The target is a Rieske domain-containing protein from Alphaproteobacteria.

Target sequence: MSEVWHSVCARDEVQAGAMLPIEIGDMHIAVYNVDDEYFATDNICTHGFALLTDGFLDGDSVECALHGGCFNIRTGKALCEPVDVDLRTFRTRLVDDRVEVCIDGA

Starting binder sequence: SMYLRFRGYWLRLKRDFSRRLAREFAEYIREVARELGDPELARIYERVARLVRNPGSTKKEILRGFHEFFRRFLEILEAQ

Modelled complex:
């Protein structure tokens, strides 16, 4: 079973504490930089149609502007009402100063 | 639109924070609060304006204030 890695941005396009929206095919993915580690989740809030990258990143927690749902970006876990469905997470790596995101053959 | 202009300011401020841009954004959200007529939105605007004027406020405090405004703004738009 092969992993599919997508080169999505240069590492410096996402500064520490920042988020970046990425599209891979039909998928909307958020990339986060927390303490120079990179994480990736779905970019659509599980409660409603809103982009997490339009929200507020505070440490490991992203807060969606729509209805105030928040998630841990490392694990995808829903942290507070009204969200109760976890985000998908995606593995990330750095290759030649590029952030890559792993998409299982979906 | 009012939403797209708000979003433009918000994303710029997060990417390239400056107190000058925060003041411009605060002037814009004053207009949003007036136009929508929502008392809670007006109260959030007043808090944000005070944060932006206070030289002791941190970037994080200011951004959190604008995000609180954004949350209420979206609630109002969704209800329409």
């Amino acid at each position: 079973m092969s992993e599919v890695w997508h080169s999505v941005c240069a590492r410096d396009e996402v500064q520490a504490g920042a988020m970046l929206p990425i599209e891979i095919g039909d998928m909307h993915i958020a990339v986060y930089n927390v303490d120079d580690e990179y994480f990736a989740t779905d970019n659509i809030c599980t409660h409603g149609f809103a982009l997490l990258t339009d929200g507020f990143l505070d440490g490991d927690s992203v807060e969606c502007a729509l209805h105030g749902g928040c998630f841990n970006i490392r694990t995808g876990k829903a942290l507070c009402e009204p969200v109760d469905v976890d985000l998908r997470t995606f593995r990330t790596r750095l290759v030649d100063d590029r952030v890559e995101v792993c998409i299982d053959g979906a | 639109s009012m939403y797209l202009r708000f979003r433009g300011y918000w994303l710029r401020l997060k990417r390239d924070f400056s107190r000058r841009l925060a003041r411009e954004f605060a002037e814009y959200i004053r207009e949003v609060a007036r136009e929508l007529g929502d008392p809670e939105l007006a109260r959030i605007y007043e808090r944000v304006a005070r944060l932006v004027r206070n030289p002791g406020s941190t970037k994080k405090e200011i951004l959190r204030g604008f995000h609180e405004f954004f949350r209420r703004f979206l609630e109002i738009l969704e209800a329409q």

Every structure and effect on binding described here is computed, not measured.

What do the binder mutations R64L and L74M do? R64 lies against target F56 and forms a salt bridge with D58, while L74 touches target A65 and L66.

Result: Predicted binding is much weaker, so the starting design remains the baseline. No reliable binding pose emerges. Losing the charge pair with D58 is one plausible cause.

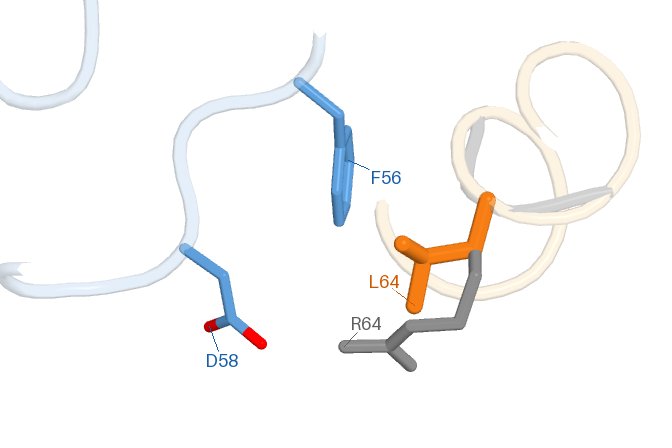
R64L overlaid on the baseline pose near target F56 and D58, with the old side chain gray, the new one orange and target residues blue. Here and below, any dashes link polar atoms that lie close in one sampled model; the discussion ignores those that don't recur across predictions.

How do K60N and H67F fare? K60 pairs with target D58, and binder H67 rests on target G55, F56, E63 and A65.

Result: The variant comes out ahead in the prediction and becomes the baseline. N60 only grazes target F56, while F67 covers the same patch as the histidine. Binder W10 gains contact with F56 and R64 a salt bridge to E63, though R71 stops packing against E63. Phenylalanine may suit this partly nonpolar patch better, but neither mutation is tested alone.

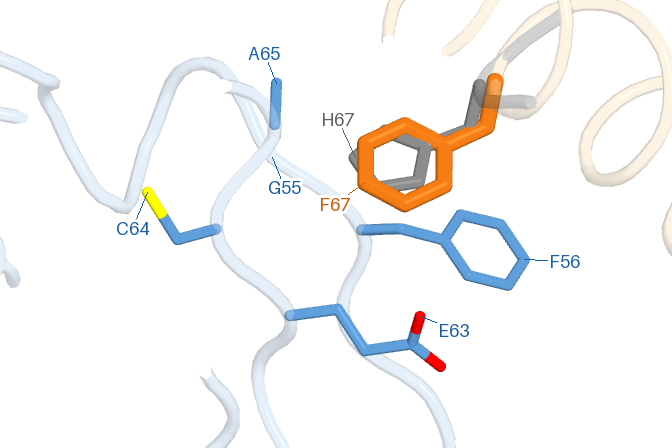
H67F beside target G55, F56, E63 and A65.

What about L11E with R71W? L11 brushes target T53 and D54, and R71 touches target A65.

Result: The predicted effect is strongly negative, with no dependable pose. Glutamate might repel D54, or tryptophan might be too bulky for its site.

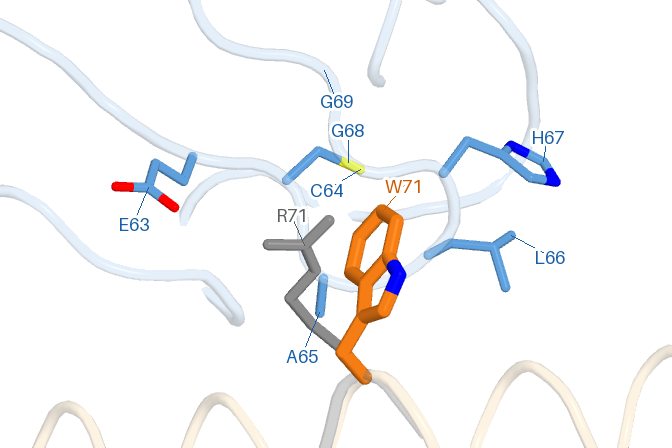
R71W overlaid on the baseline pose near target E63 through G69.

How does the baseline respond to F70I and R71T? Both original side chains lie against target A65.

Result: This pair is expected to reduce affinity greatly. I70 still touches A65, T71 hydrogen-bonds to its backbone, and binder F67 gains contact with target C64. These contacts do not explain the drop.

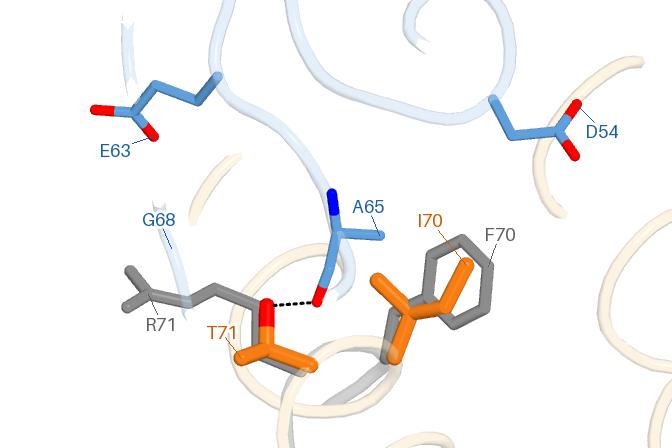
F70I and R71T near target D54, E63, A65 and G68.

What follows from F6T and R20E? F6 in the binder's first helix and R20 in its second have no consistent target contact.

Result: Predicted binding is stronger, and both mutations enter the baseline. Neither new residue engages the target steadily, and binder L74 loses contact with target L66, so the interface offers no clear reason for the gain.

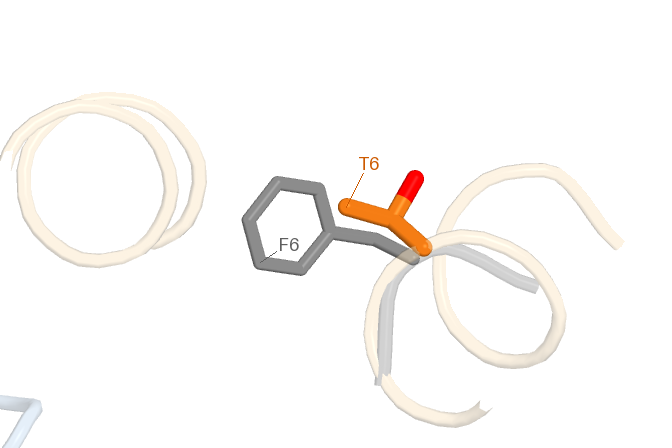
F6T, with no target residue close enough to show.

What if R64F and R71F are combined? R64 touches target F56 and pairs with D58 and E63, while R71 now pairs with target E63 and touches A65.

Result: The variant falls far behind in the prediction and cannot be placed with confidence. Aromatic rings cannot replace salt bridges, which suggests that this acidic region favors positive partners.

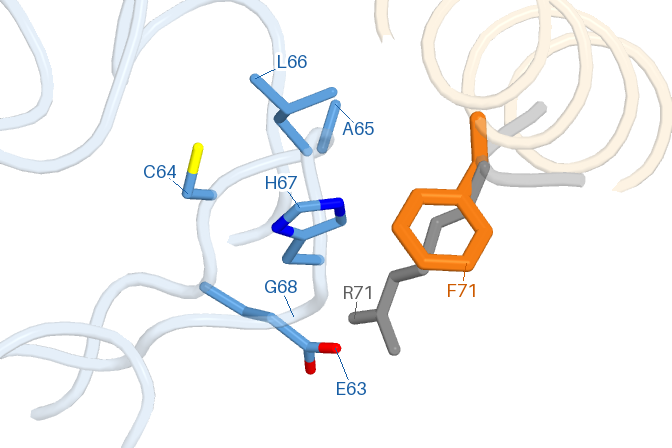
R71F near target E63 through G68.

How do F67I and L74R compare with the baseline? F67 covers target G55, F56, E63 and A65, and L74 also meets A65.

Result: Predicted binding is far weaker, and the pose is uncertain. Isoleucine may cover less of the patch than a flat ring, and arginine may be a poor neighbor for nonpolar A65.

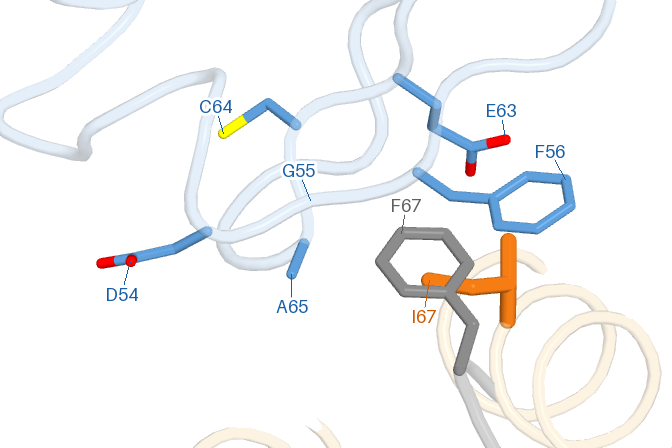
F67I near target G55, F56, E63 and A65.

What comes of I29A with R71K? I29, in the second helix, has no lasting target contact, whereas R71 pairs with target E63 and touches A65.

Result: Predicted binding is about unchanged, and neither mutation is kept from this trial. K71 preserves the arginine's contacts and A29 stays off the interface, while binder R64 loses its bridge to target E63. Lysine appears able to supply the charge at position 71.

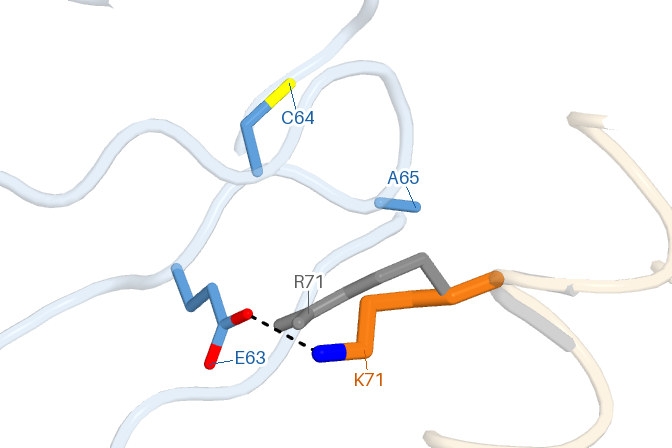
R71K beside target E63, C64 and A65.

And if R71K comes with E75A? R71 again starts against target E63 and A65, while E75, a helical turn away, makes no steady target contact.

Result: The pair is expected to enhance affinity and joins the baseline. K71 keeps the salt bridge and lies against both E63 and A65, while A75 makes no lasting contact. Removing a nearby negative charge may help lysine engage E63, although E75A is never tested alone.

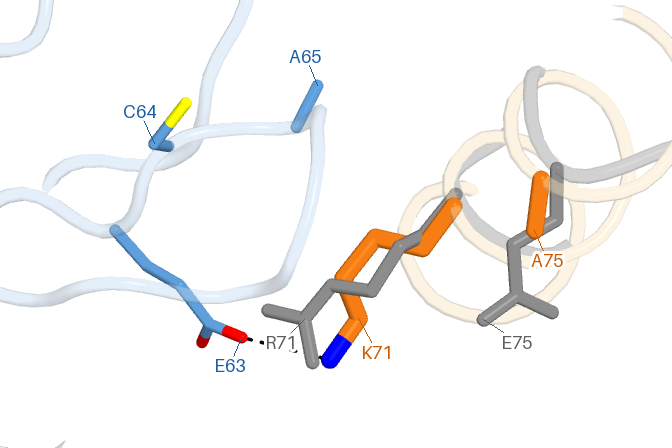
R71K and E75A with target E63, C64 and A65.

What is the effect of K14R and R64D? K14 hydrogen-bonds to the backbone of target T53 and G55, while R64 touches target F56 and bridges to D58 and E63.

Result: The predicted effect is sharply negative. R14 retains the backbone bonds, but D64 loses the salt bridges and hardly reaches F56. Reversing the charge beside acidic target residues is the likelier cause.

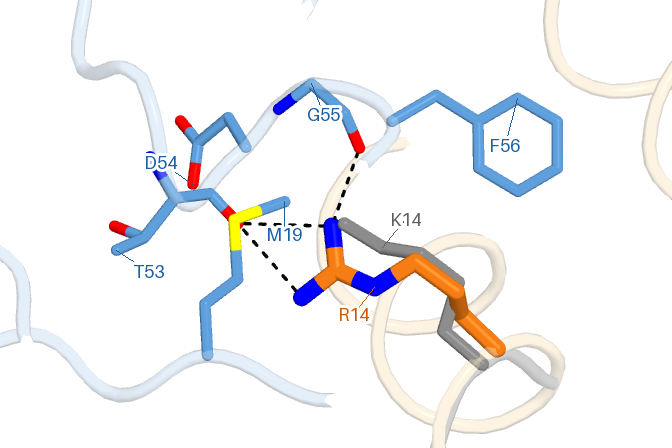
K14R near target M19 and T53 through F56.

Where do L11R and E78I lead? L11 lightly touches target T53 and D54, and E78 rests against target H67 and hydrogen-bonds to it.

Result: The design comes out far behind in the prediction. R11 gains a salt bridge to D54, and I78 touches target L66 in place of H67. Binder R7 no longer packs against D54, nor W10 and L63 against target F56. The new charge pair apparently cannot offset these losses.

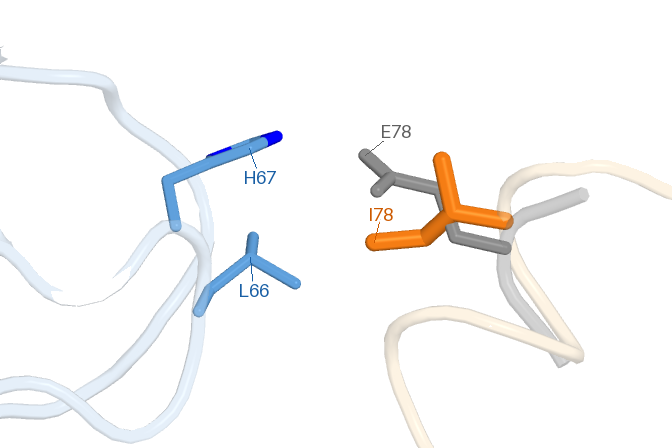
E78I beside target L66 and H67.

What happens with R7E and K71D? R7 lies against target D54 in a salt bridge, and K71 pairs with target E63 while touching A65.

Result: A large reduction in affinity is expected, and no trustworthy pose is found. Both mutations put an acid opposite an acid, probably turning attraction into repulsion.

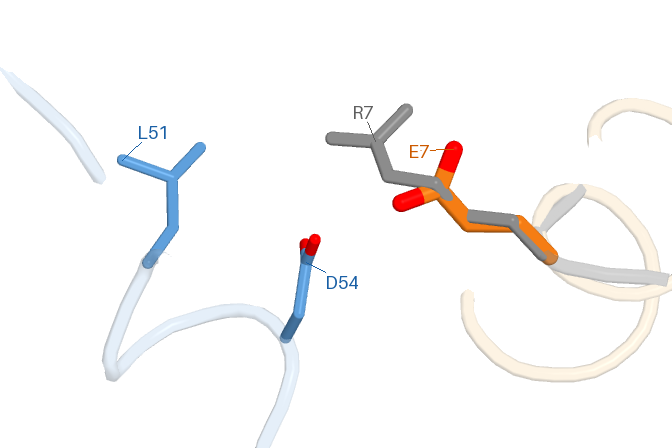
R7E overlaid on the baseline pose near target L51 and D54.

How do W10K and L63I turn out? W10 and L63 both touch target F56, and W10 also hydrogen-bonds to the backbone of target D54.

Result: Predicted binding is much weaker, with no settled pose. Removing the indole ring and reshaping the leucine may disrupt the nonpolar packing around F56.

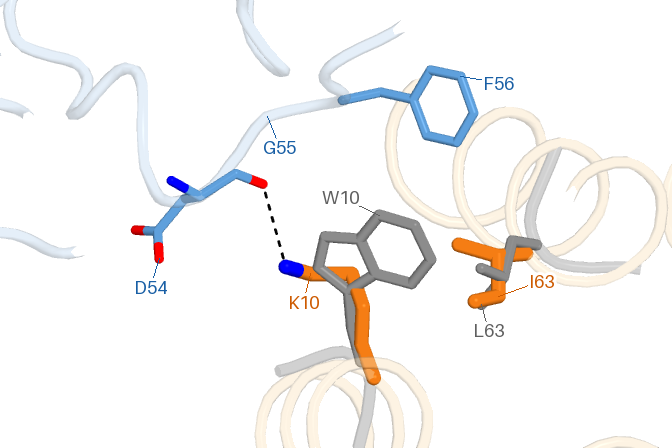
W10K and L63I near target D54, G55 and F56.

What does R7D do alongside E78L? R7 pairs with target D54, and E78 hydrogen-bonds to target H67.

Result: Together they are expected to reduce affinity substantially. D7 puts a like charge close to D54, and L78 trades H67 for contact with target L66. Repulsion and the missing hydrogen bond may both contribute.

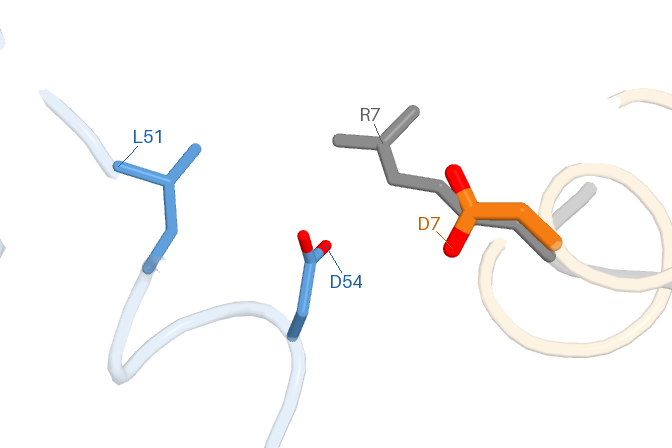
R7D beside target L51 and D54.

What about W10G with E78S? W10 meets target F56 and the D54 backbone, while E78 reaches target H67.

Result: The prediction puts this variant far behind and leaves its placement unresolved. Glycine removes the tryptophan's side chain and may loosen the helix, and serine may be too short to reach H67.

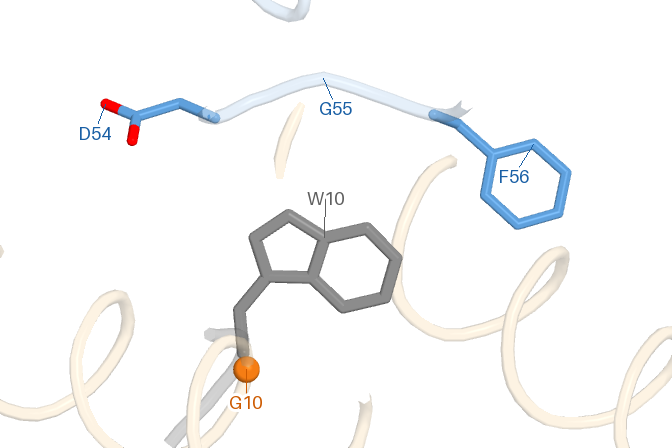
W10G overlaid on the baseline pose near target D54, G55 and F56.

How do K14H and F67H affect the design? K14 bonds to the backbone of target T53 and G55, and F67 sits on target G55, F56, E63 and A65.

Result: The predicted effect is heavily negative, without a reliable pose. Histidine at 14 may not reach the target backbone. The starting design accommodates histidine at 67, though restoring it could also carry a cost.

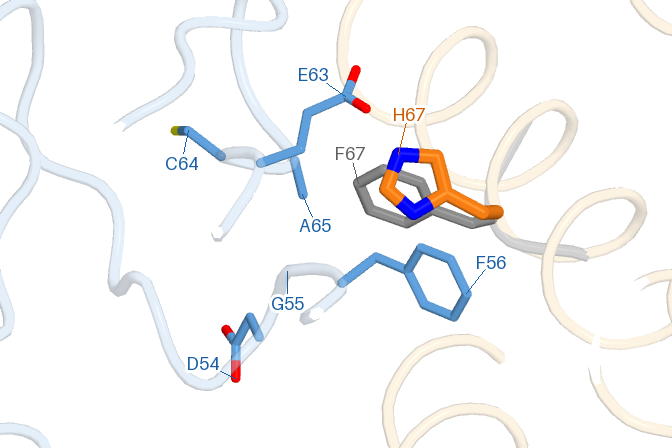
F67H overlaid on the baseline pose near target G55, F56, E63 and A65.

What do R7K and L11F bring? R7 forms a salt bridge with target D54, and L11 skims target T53 and D54.

Result: Predicted binding is far weaker. K7 keeps both the packing and the salt bridge, while F11 has no steady contact. Arginine's shape or leucine's fit may matter, but the contacts leave so large a loss unexplained.

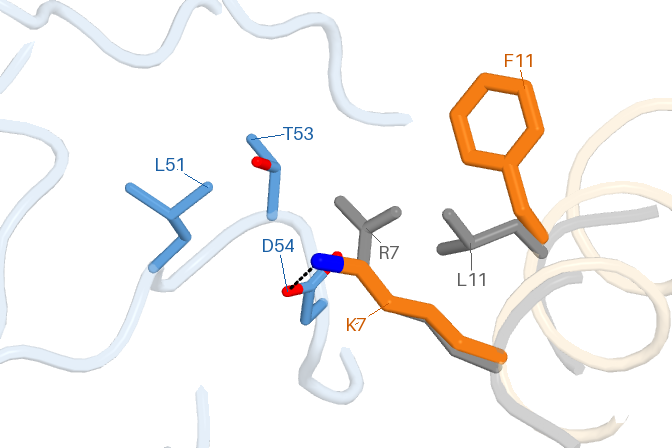
R7K and L11F near target L51, T53 and D54.

How does R7Q fare with N60P? R7 pairs with target D54, and N60, in the fourth helix, only brushes target F56.

Result: The pair comes out far behind in the prediction. Q7 still touches D54, with a hydrogen bond replacing the salt bridge, and P60 has no regular contact. The lost charge may be responsible, or proline may disturb the helix.

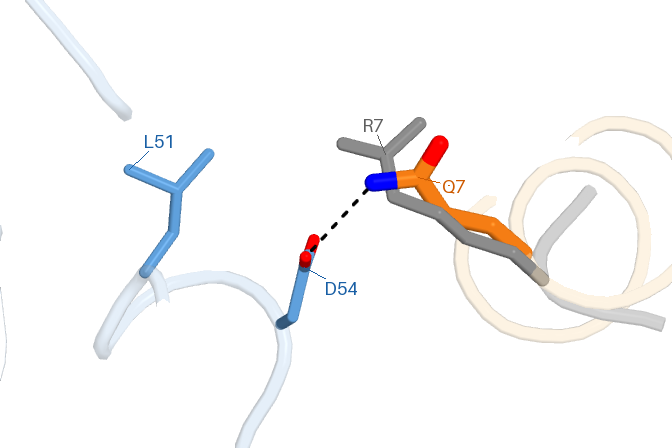
R7Q beside target L51 and D54.

The best design overall carries F6T, R20E, K60N, H67F, R71K and E75A, and its predicted binding is far stronger than that of the start.

Final binder sequence: SMYLRTRGYWLRLKRDFSRELAREFAEYIREVARELGDPELARIYERVARLVRNPGSTKNEILRGFFEFFKRFLAILEAQ

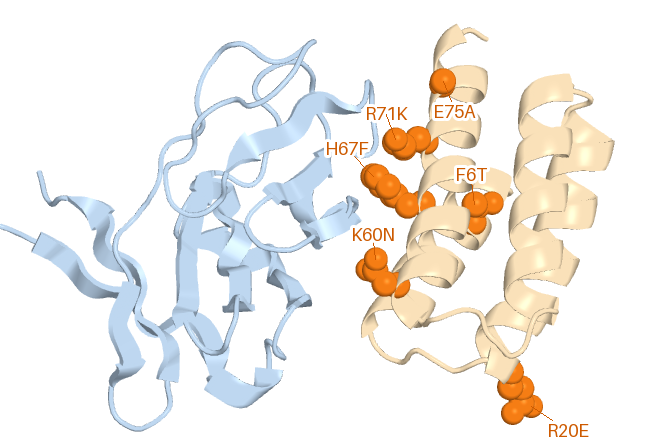
The final complex, with the target pale blue, the binder pale orange and side chains that differ from the start as orange spheres.

What does this target want from a binder? The predictions favor positive side chains facing its acids: R7 at target D54, R64 at target D58 and E63, and lysine or arginine at 71 near E63. They also favor nonpolar packing, with binder W10, L63 and F67 around target F56, and binder F67, F70 and L74 against target A65. Hydrogen bonds from W10 and K14 to the target backbone, and from E78 to target H67, complete the interface.

Because mutations come in pairs, preferences at single positions remain inferences. The predictions argue against acidic or neutral replacements at binder positions 7, 64 and 71, against giving up the rings of W10 and F67, and against short or nonpolar substitutes for E78.